Interviewer: What is the target, and where does the binder sit on it?

Designer: It is porphobilinogen deaminase from Gammaproteobacteria, an enzyme of heme biosynthesis, though this sequence may be just one domain. The site spans beta strands, nearby loops and a helix. All structures and binding outcomes here are a model's predictions, and none comes from an assay.

Interviewer: The target sequence is: MDDQRVRALLAPLNHHETATRIFCERAMNNRLQGGCQVPIGSYSELQGDQIWLRALVGEPDGSKMVRGEITGPAIDGEALGTQLAEQLLADGAKEILDELYGNA

The starting antibody Fv is: VH: QVQLQESGPGLVKPSETLSVTCTVSGGEINSPINYWGWIRQPPGKGLEWIGSISHSGKTDYNPSLKSRVTISVDTSKNQFSLKLSSVTAADTAVYYCARENHIVIKSRGGRVLLFSDHWGQGTLVTVSS VL: DIQMTQSPSTLSASVGDSVTITCRASQSIKDNIAWYQQKPGKAPKLLIYKNKIERSGVPSRFSGSGSGTEFTLTISSLQPDDFATYYCQQIRKLPVTFGQGTKLEIK

Predicted starting complex, target first:
């Protein structure tokens, strides 16, 4: 999805906190996914000048899950989202996602 | 914008307890995502991490100082404090407080990664007779 | 404990130069390194964490690279404001530890 188009759609709403959270969560999801229908959950909160991103990657039947979180400056939210995704992949999520895509 | 300010006596006698307090403004210490740390720097030398305290009061200490260090939090005053007992001249340093951020994968059990994104200005504590 | 060794201890350079500061970890820390800038009488300032995340507001001429046990901070096109002491920090495991510092001097 074109990042510039999403930013343009959010600008008229003038909801800076909502946009910050959306771009952080989207960056995390984009780094994890090559396609759709993946059991990935992400949720962020803003607290002062920080963002708190929590996420999980699991198999559809719930038999395997990898969970994680990251905190950091809210203005760095997209990079923090990408970093949490990379850490999840390194610590078990890659195997889960490979099974899902490899069995399709 | 969070700001951190150290305060405490600038001179401590050998064998006594060094005490420094960090006052936080523009943010809350009792935030569920924050860790709060102490770092020191002897004059003209490098940085040494002393320890951290979580929002829930859980502490982690540098093993090199663990027998002498206590970190505590007073949420009603939005402050956290460092006490270092039985000091010697080697404990002379600028003492910094800092806000810490983390990355953790929960299946691996607990806090893994720390970095400090906001620091106080530091306060020099001299240990001298 | 993981030891961090910085080189060089002192680096002289002119405005406009590009410089590289190296940090070596005593064991693999993957990408778990942070870089700080410190000016005399001031607290350290975070520049880069997780090797590649430049904190917002840090000029793009600062960049981190490396992995495993060897890391570099590169500062291209030095500005007068860049003359300071730089520290690396491993953030892989407790106790988090710093390199001994690299003083970047004007000349």
């Amino acid at each position: 999805m074109d990042d510039q188009r999403v930013r343009a759609l959010l600008a008229p709403l003038n909801h800076h906190e909502t946009a910050t959270r959306i771009f952080c969560e989207r960056a995390m999801n984009n780094r994890l996914q090559g396609g759709c229908q993946v059991p990935i959950g992400s949720y962020s909160e803003l607290q002062g000048d920080q963002i708190w991103l929590r996420a999980l990657v699991g198999e559809p039947d719930g038999s395997k899950m990898v969970r994680g979180e990251i905190t950091g400056p809210a203005i760095d939210g997209e990079a923090l989202g990408t970093q949490l995704a990379e850490q999840l992949l390194a610590d078990g999520a890659k195997e889960i996602l490979d099974e899902l895509y490899g069995n399709a | 914008q969070v700001q951190l300010q150290e305060s405490g006596p600038g001179l401590v006698k050998p064998s006594e307890t060094l005490s420094v307090t960090c006052t936080v403004s523009g943010g809350e210490i009792n935030s569920p995502i924050n860790y709060w740390g102490w770092i020191r720097q002897p004059p003209g030398k490098g940085l040494e991490w002393i320890g951290s305290i979580s929002h829930s009061g859980k502490t982690d200490y540098n093993p090199s100082l663990k027998s002498r260090v206590t970190i505590s939090v007073d949420t009603s005053k939005n402050q956290f404090s460092l006490k270092l007992s039985s000091v010697t001249a080697a404990d002379t340093a600028v003492y910094y407080c800092a806000r810490e951020n983390h990355i953790v994968i929960k299946s691996r059990g607990g806090r893994v990664l720390l970095f400090s994104d906001h620091w106080g200005q530091g306060t020099l504590v001299t240990v001298s007779s | 404990d993981i030891q961090m060794t910085q080189s060089p201890s002192t680096l002289s350079a002119s405005v406009g130069d590009s410089v590289t500061i190296t940090c070596r970890a005593s064991q693999s820390i993957k990408d778990n390194i942070a870089w700080y800038q410190q000016k005399p009488g001031k607290a350290p300032k975070l520049l880069i964490y997780k090797n590649k995340i430049e904190r917002s507001g840090v000029p793009s001429r600062f960049s981190g690279s490396g992995s495993g046990t060897e890391f570099t901070l590169t500062i291209s096109s030095l500005q007068p404001d860049d003359f300071a002491t730089y520290y690396c920090q491993q953030i892989r495991k407790l106790p988090v530890t710093f390199g001994q510092g690299t003083k970047l001097e004007i000349k």

How are residues named?

Designer: Numbering is sequential along each chain, without an antibody numbering scheme. Binder residues carry VH or VL, and all others belong to the target. Each step is compared with the reference, the best design so far.

Interviewer: The first step is VH K106→Y, in CDR-H3. What happens?

Designer: It is predicted to improve binding and becomes the reference. The lysine rests against target R67 and shares a backbone hydrogen bond with it. Tyrosine keeps both contacts, extends over G68 and E69, and hydrogen-bonds to E69. A neutral ring probably covers this strand better while removing a positive charge beside R67. Elsewhere, the salt bridge to D91 passes from VH R108 to VH R111.

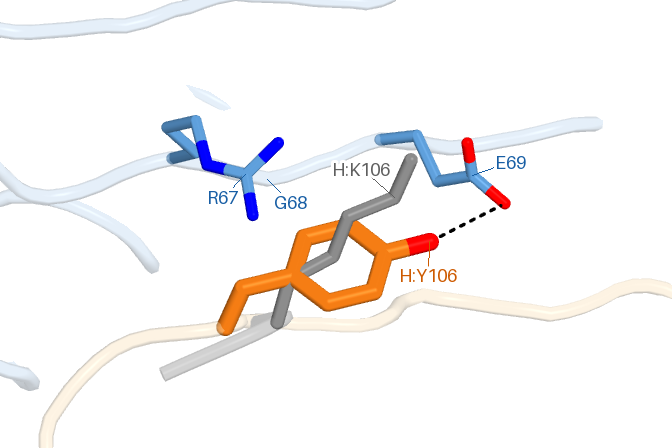
VH K106→Y beside target R67, G68 and E69, with the old side chain gray, the new one orange and target residues blue. Dashes in these pictures mark polar contacts in a single prediction; some don't hold up in repeat predictions, and the text doesn't count them.

Interviewer: What about VH I33→L, in CDR-H1?

Designer: Predicted binding is about the same, so the reference stays. Isoleucine lies against target Q47, Q50 and W52. Leucine, similarly sized and nonpolar, covers the same patch and adds packing and a backbone hydrogen bond at T71, to no evident benefit.

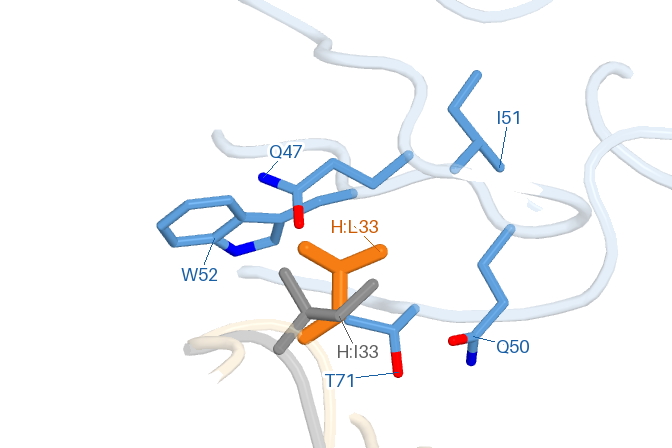
VH I33→L with target Q47, Q50, I51, W52 and T71.

Interviewer: And VH I103→D, in CDR-H3?

Designer: That is a large predicted loss. Isoleucine sits between target I70 on the strand and Q87 on the helix. Aspartate still touches I70 and hydrogen-bonds to Q87, but placing a charge against a nonpolar side chain probably costs more than that bond returns. VH S107 also loses its contacts with V66 and D91. Isoleucine stays.

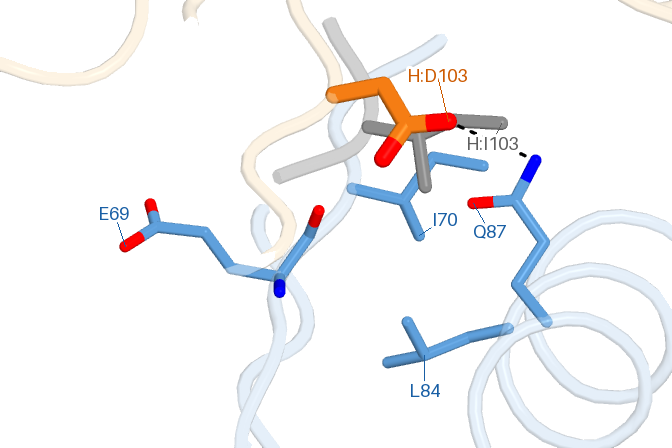
VH I103→D with target E69, I70, L84 and Q87.

Interviewer: How does the neighbouring substitution, VH H102→L, fare?

Designer: It is expected to be a much weaker binder and is dropped. Histidine lies across target E69 and T71 and hydrogen-bonds to E69. Leucine retains only the backbone bonds to T71, and the bond from VL K50 to Q87 also disappears. The ring, its hydrogen bond or both could be what matters.

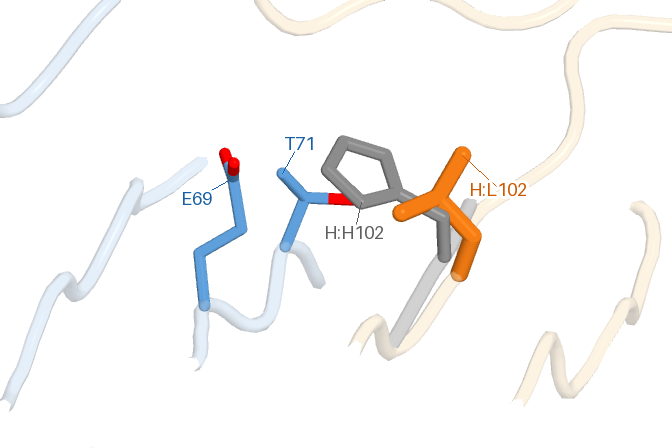
VH H102→L with target E69 and T71.

Interviewer: What does VH R111→G do?

Designer: The design is about equally likely to bind, by the model, and arginine is retained. Glycine gives up the packing and salt bridge with target D91, but VL R92 forms its own bridge there, which may compensate.

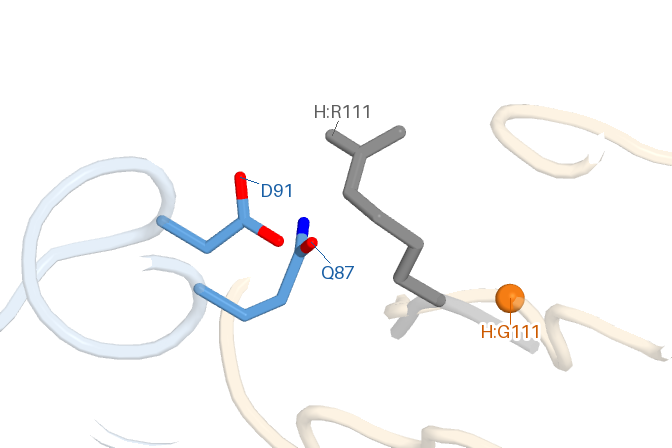
VH R111→G with target Q87 and D91.

Interviewer: What comes of VH I33→N?

Designer: It is predicted to impair binding and is not kept. Asparagine still touches target W52 and gains a hydrogen bond to E69, but loses isoleucine's packing against Q47 and Q50. Nonpolar coverage of this patch seems to be worth more than the new polar contact.

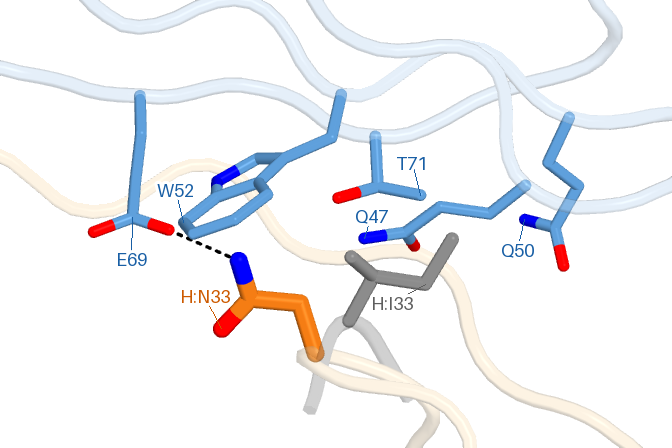
VH I33→N with target Q47, Q50, W52, E69 and T71.

Interviewer: And VH H102→F?

Designer: This is a predicted gain, and it joins VH Y106 in the reference. Phenylalanine loses histidine's hydrogen bond to target E69 but preserves the packing on E69 and T71 and the backbone bonds. Leucine lost that packing, so I infer that a flat aromatic ring is the useful feature. Being hydrophobic is apparently not enough, and the side-chain hydrogen bond looks dispensable.

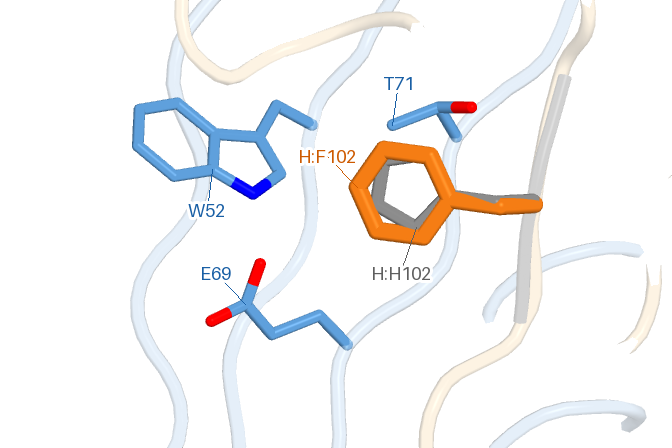
VH H102→F with target W52, E69 and T71.

Interviewer: The next step combines VH N101→G and VH F102→L. What is the result?

Designer: The pair is far less likely to bind, by the model, and is discarded. In the reference, the asparagine hydrogen-bonds to target Q50, T71 and the G72 backbone, while the ring covers E69 and T71. The variant cannot be placed reliably, so its contacts are unknown. Leucine already fared badly alone, and glycine's share of the loss cannot be separated.

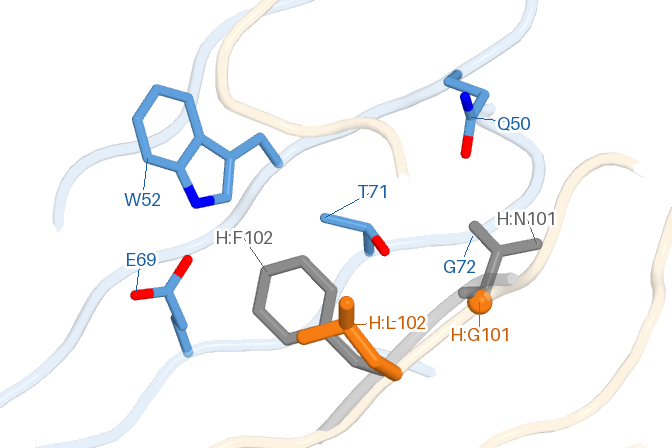
VH N101→G and VH F102→L with target Q50, W52, E69, T71 and G72.

Interviewer: What about VH Y106→D?

Designer: A weaker binder is expected, so tyrosine remains. Aspartate holds the backbone bond to target R67 but loses the packing on R67 and E69 and the hydrogen bond to E69. It is probably too short to cover the strand, and E69 may repel its charge.

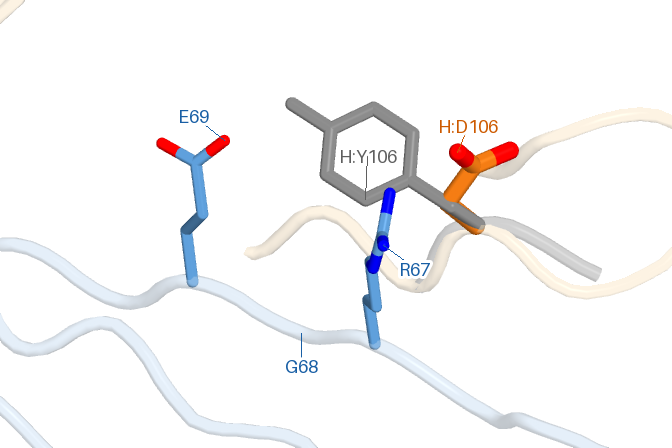
VH Y106→D with target R67, G68 and E69.

Interviewer: How does VH S31→F do, in CDR-H1?

Designer: There is no clear predicted gain or loss, and serine stays. Its hydrogen bond to target Q47 gives way to ring packing on the same residue, apparently an even trade.

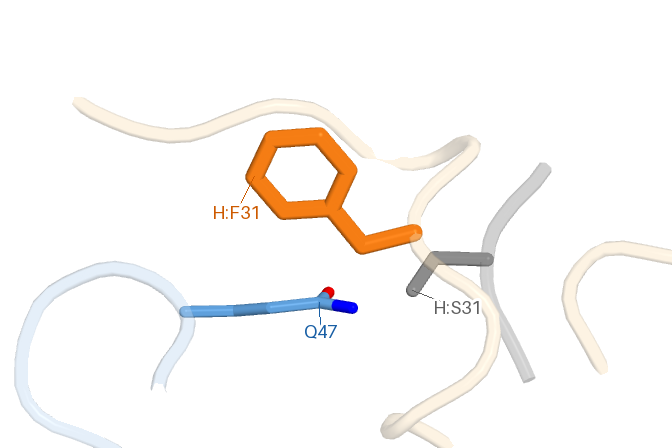
VH S31→F with target Q47.

Interviewer: And VH V104→R together with VH L113→G?

Designer: That design is expected to be a stronger binder, and both substitutions enter the reference. Arginine makes the same backbone bond to target E69 as valine, with no salt bridge predicted. The leucine only grazed Q87, and glycine has no stable contact. Hydrogen bonds appear elsewhere, from VH N34 to Q50 and from VL N32 to Q87. The local contacts do not explain the gain, and neither substitution can be credited alone.

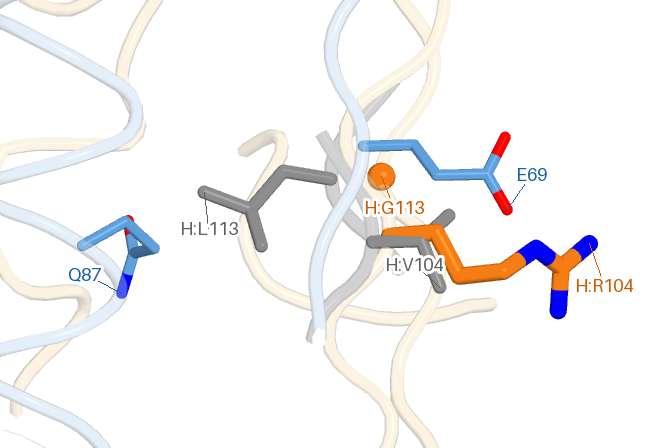
VH V104→R and VH L113→G with target E69 and Q87.

Interviewer: What happens with VH I33→F?

Designer: Binding is predicted to stay much the same, and the reference holds. The ring keeps target Q47, Q50 and W52, reaches E45, L46 and I51, and stops packing on T71, although the backbone bond there survives. A wider footprint does not necessarily help.

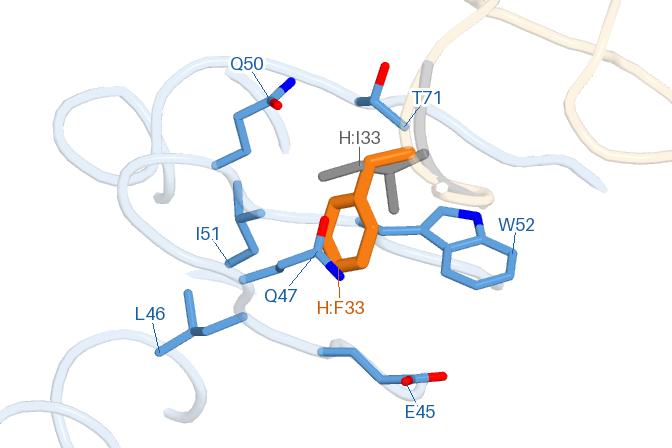
VH I33→F with target E45, L46, Q47, Q50, I51, W52 and T71.

Interviewer: And VH S31→T?

Designer: It is expected to bind about as well and is not adopted. Serine only brushes target Q47 in this reference, whereas threonine hydrogen-bonds to it. Such a bond may add little if water can satisfy the same groups.

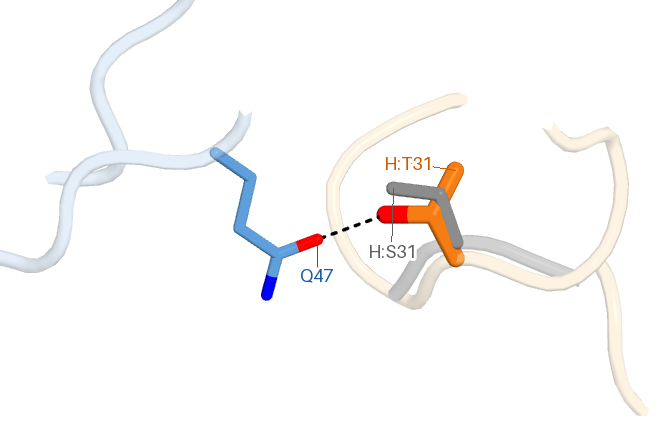
VH S31→T with target Q47.

Interviewer: What does VH I33→V give?

Designer: It gives no appreciable predicted change, so isoleucine remains. The smaller valine still covers target Q47, Q50, W52 and T71, though VH N101 loses its bond to G72. With leucine and phenylalanine also tolerated, and asparagine not, nonpolar character seems to matter more here than size.

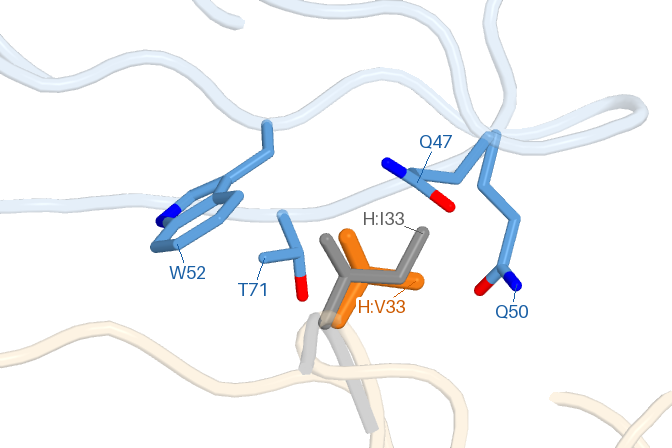
VH I33→V with target Q47, Q50, W52 and T71.

Interviewer: How about VL R92→E, in CDR-L3?

Designer: By the model, it is about as likely to bind, and the reference is unchanged. Reversing the charge removes the salt bridge to target D91 and leaves glutamate just skimming Q87. VL K30 also pairs with D91 in the reference, which may make this bridge expendable.

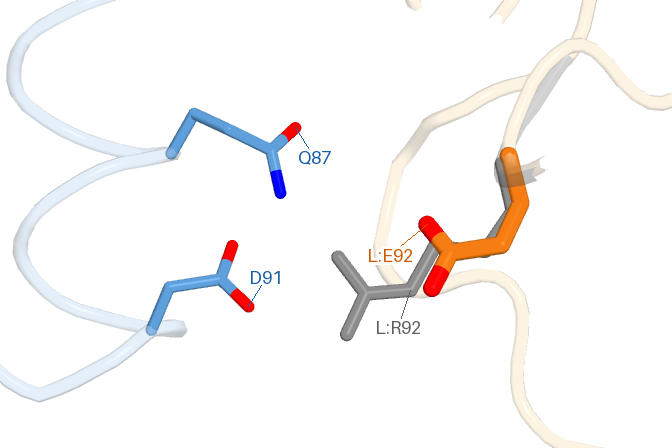
VL R92→E with target Q87 and D91.

Interviewer: And VH F102→E?

Designer: It is predicted to impair binding severely, so phenylalanine stays. The backbone bonds to target T71 persist, but the packing on E69 and T71 goes. VH P32, VH I33 and VH N101 lose contacts too. This again suggests a need for a ring, and a negative charge beside E69 probably adds to the cost.

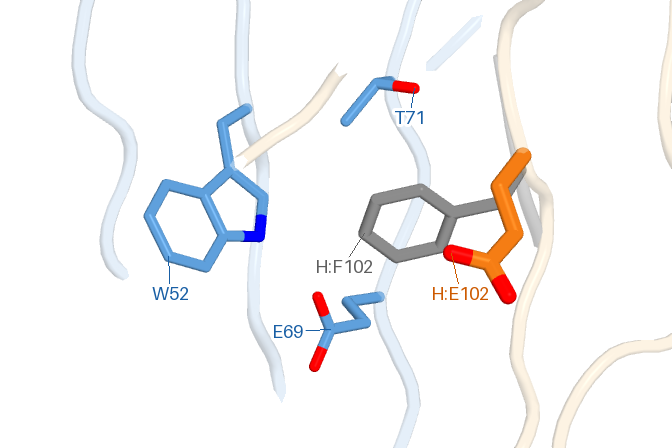
VH F102→E with target W52, E69 and T71.

Interviewer: What about pairing VH I33→F with VL K30→R, in CDR-L1?

Designer: A comparable binder is expected, and neither substitution is carried forward. Phenylalanine spreads over the same wider patch as before. Arginine still touches target A90 but lacks lysine's hydrogen bond to that backbone and its salt bridge to D91. Some contacts with Q50, Q83 and Q87 also go. The contacts do not show why these losses cost so little.

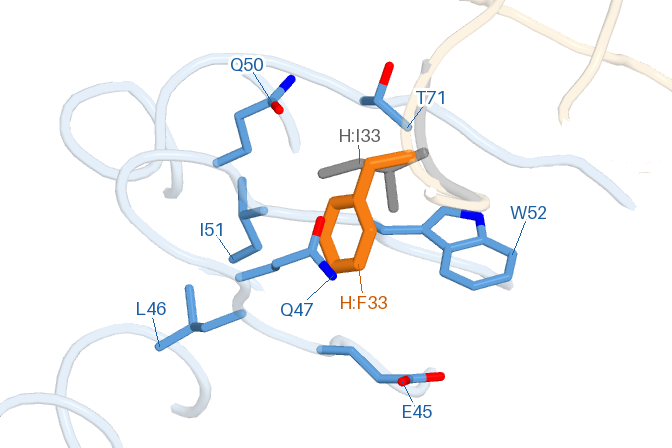
VH I33→F with target E45, L46, Q47, Q50, I51, W52 and T71.

Interviewer: What does VL E54→V do, in CDR-L2?

Designer: Predicted binding is essentially unchanged, and glutamate is kept. Either residue makes only glancing contact with target D76, so removing the charge probably has little to act on.

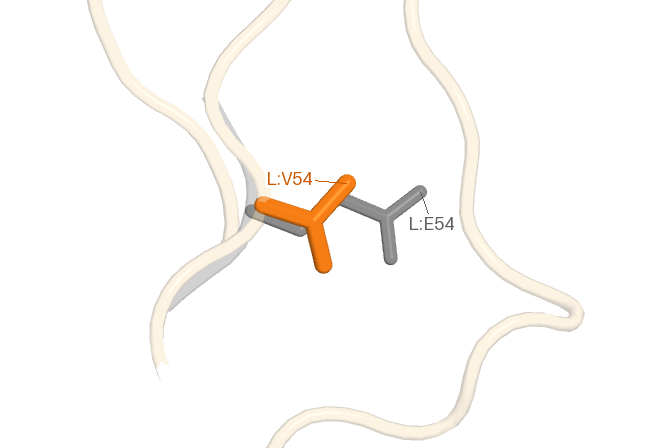
VL E54→V, with no target residue near enough to be drawn.

Interviewer: Which design is best overall?

Designer: The one carrying VH H102→F, VH V104→R, VH K106→Y and VH L113→G, which is expected to be a much stronger binder than the starting design. Its sequence is: VH: QVQLQESGPGLVKPSETLSVTCTVSGGEINSPINYWGWIRQPPGKGLEWIGSISHSGKTDYNPSLKSRVTISVDTSKNQFSLKLSSVTAADTAVYYCARENFIRIYSRGGRVGLFSDHWGQGTLVTVSS VL: DIQMTQSPSTLSASVGDSVTITCRASQSIKDNIAWYQQKPGKAPKLLIYKNKIERSGVPSRFSGSGSGTEFTLTISSLQPDDFATYYCQQIRKLPVTFGQGTKLEIK

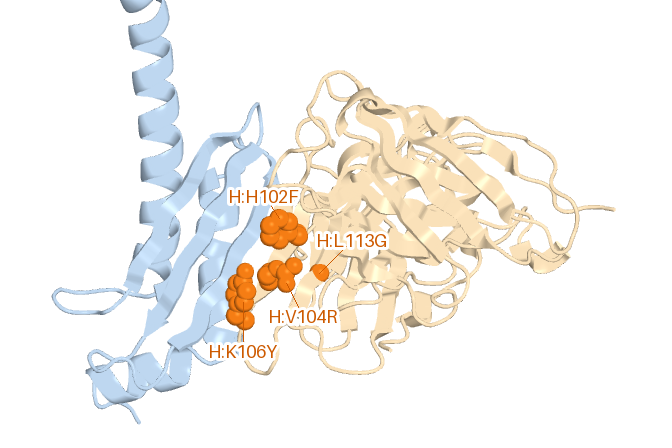
The final complex, with the target pale blue, the binder pale orange and side chains that differ from the start as orange spheres.

Interviewer: So what does this target want from a binder?

Designer: In the confidently modelled final interface, CDR-H3 pairs its backbone with the target strand at R67, E69 and T71. The predictions favor aromatic side chains over that strand, with phenylalanine at VH 102 and tyrosine at VH 106. They also favor isoleucine at VH 103, between I70 and Q87, and a nonpolar residue of flexible size at VH 33, beside W52. VH R104 and VH G113 are supported only as a pair.

Along the helix, VH I105 and the light chain supply further contacts, though individual salt bridges to D91 appear replaceable, and VH 31 and VL 54 tolerate the substitutions tried. The predictions argue against asparagine at VH 33, losing the ring at VH 102, and acidic residues at VH 102, VH 103 or VH 106. Backbone pairing can survive in a design predicted to be weaker, so they favor preserving the side-chain packing around it as well.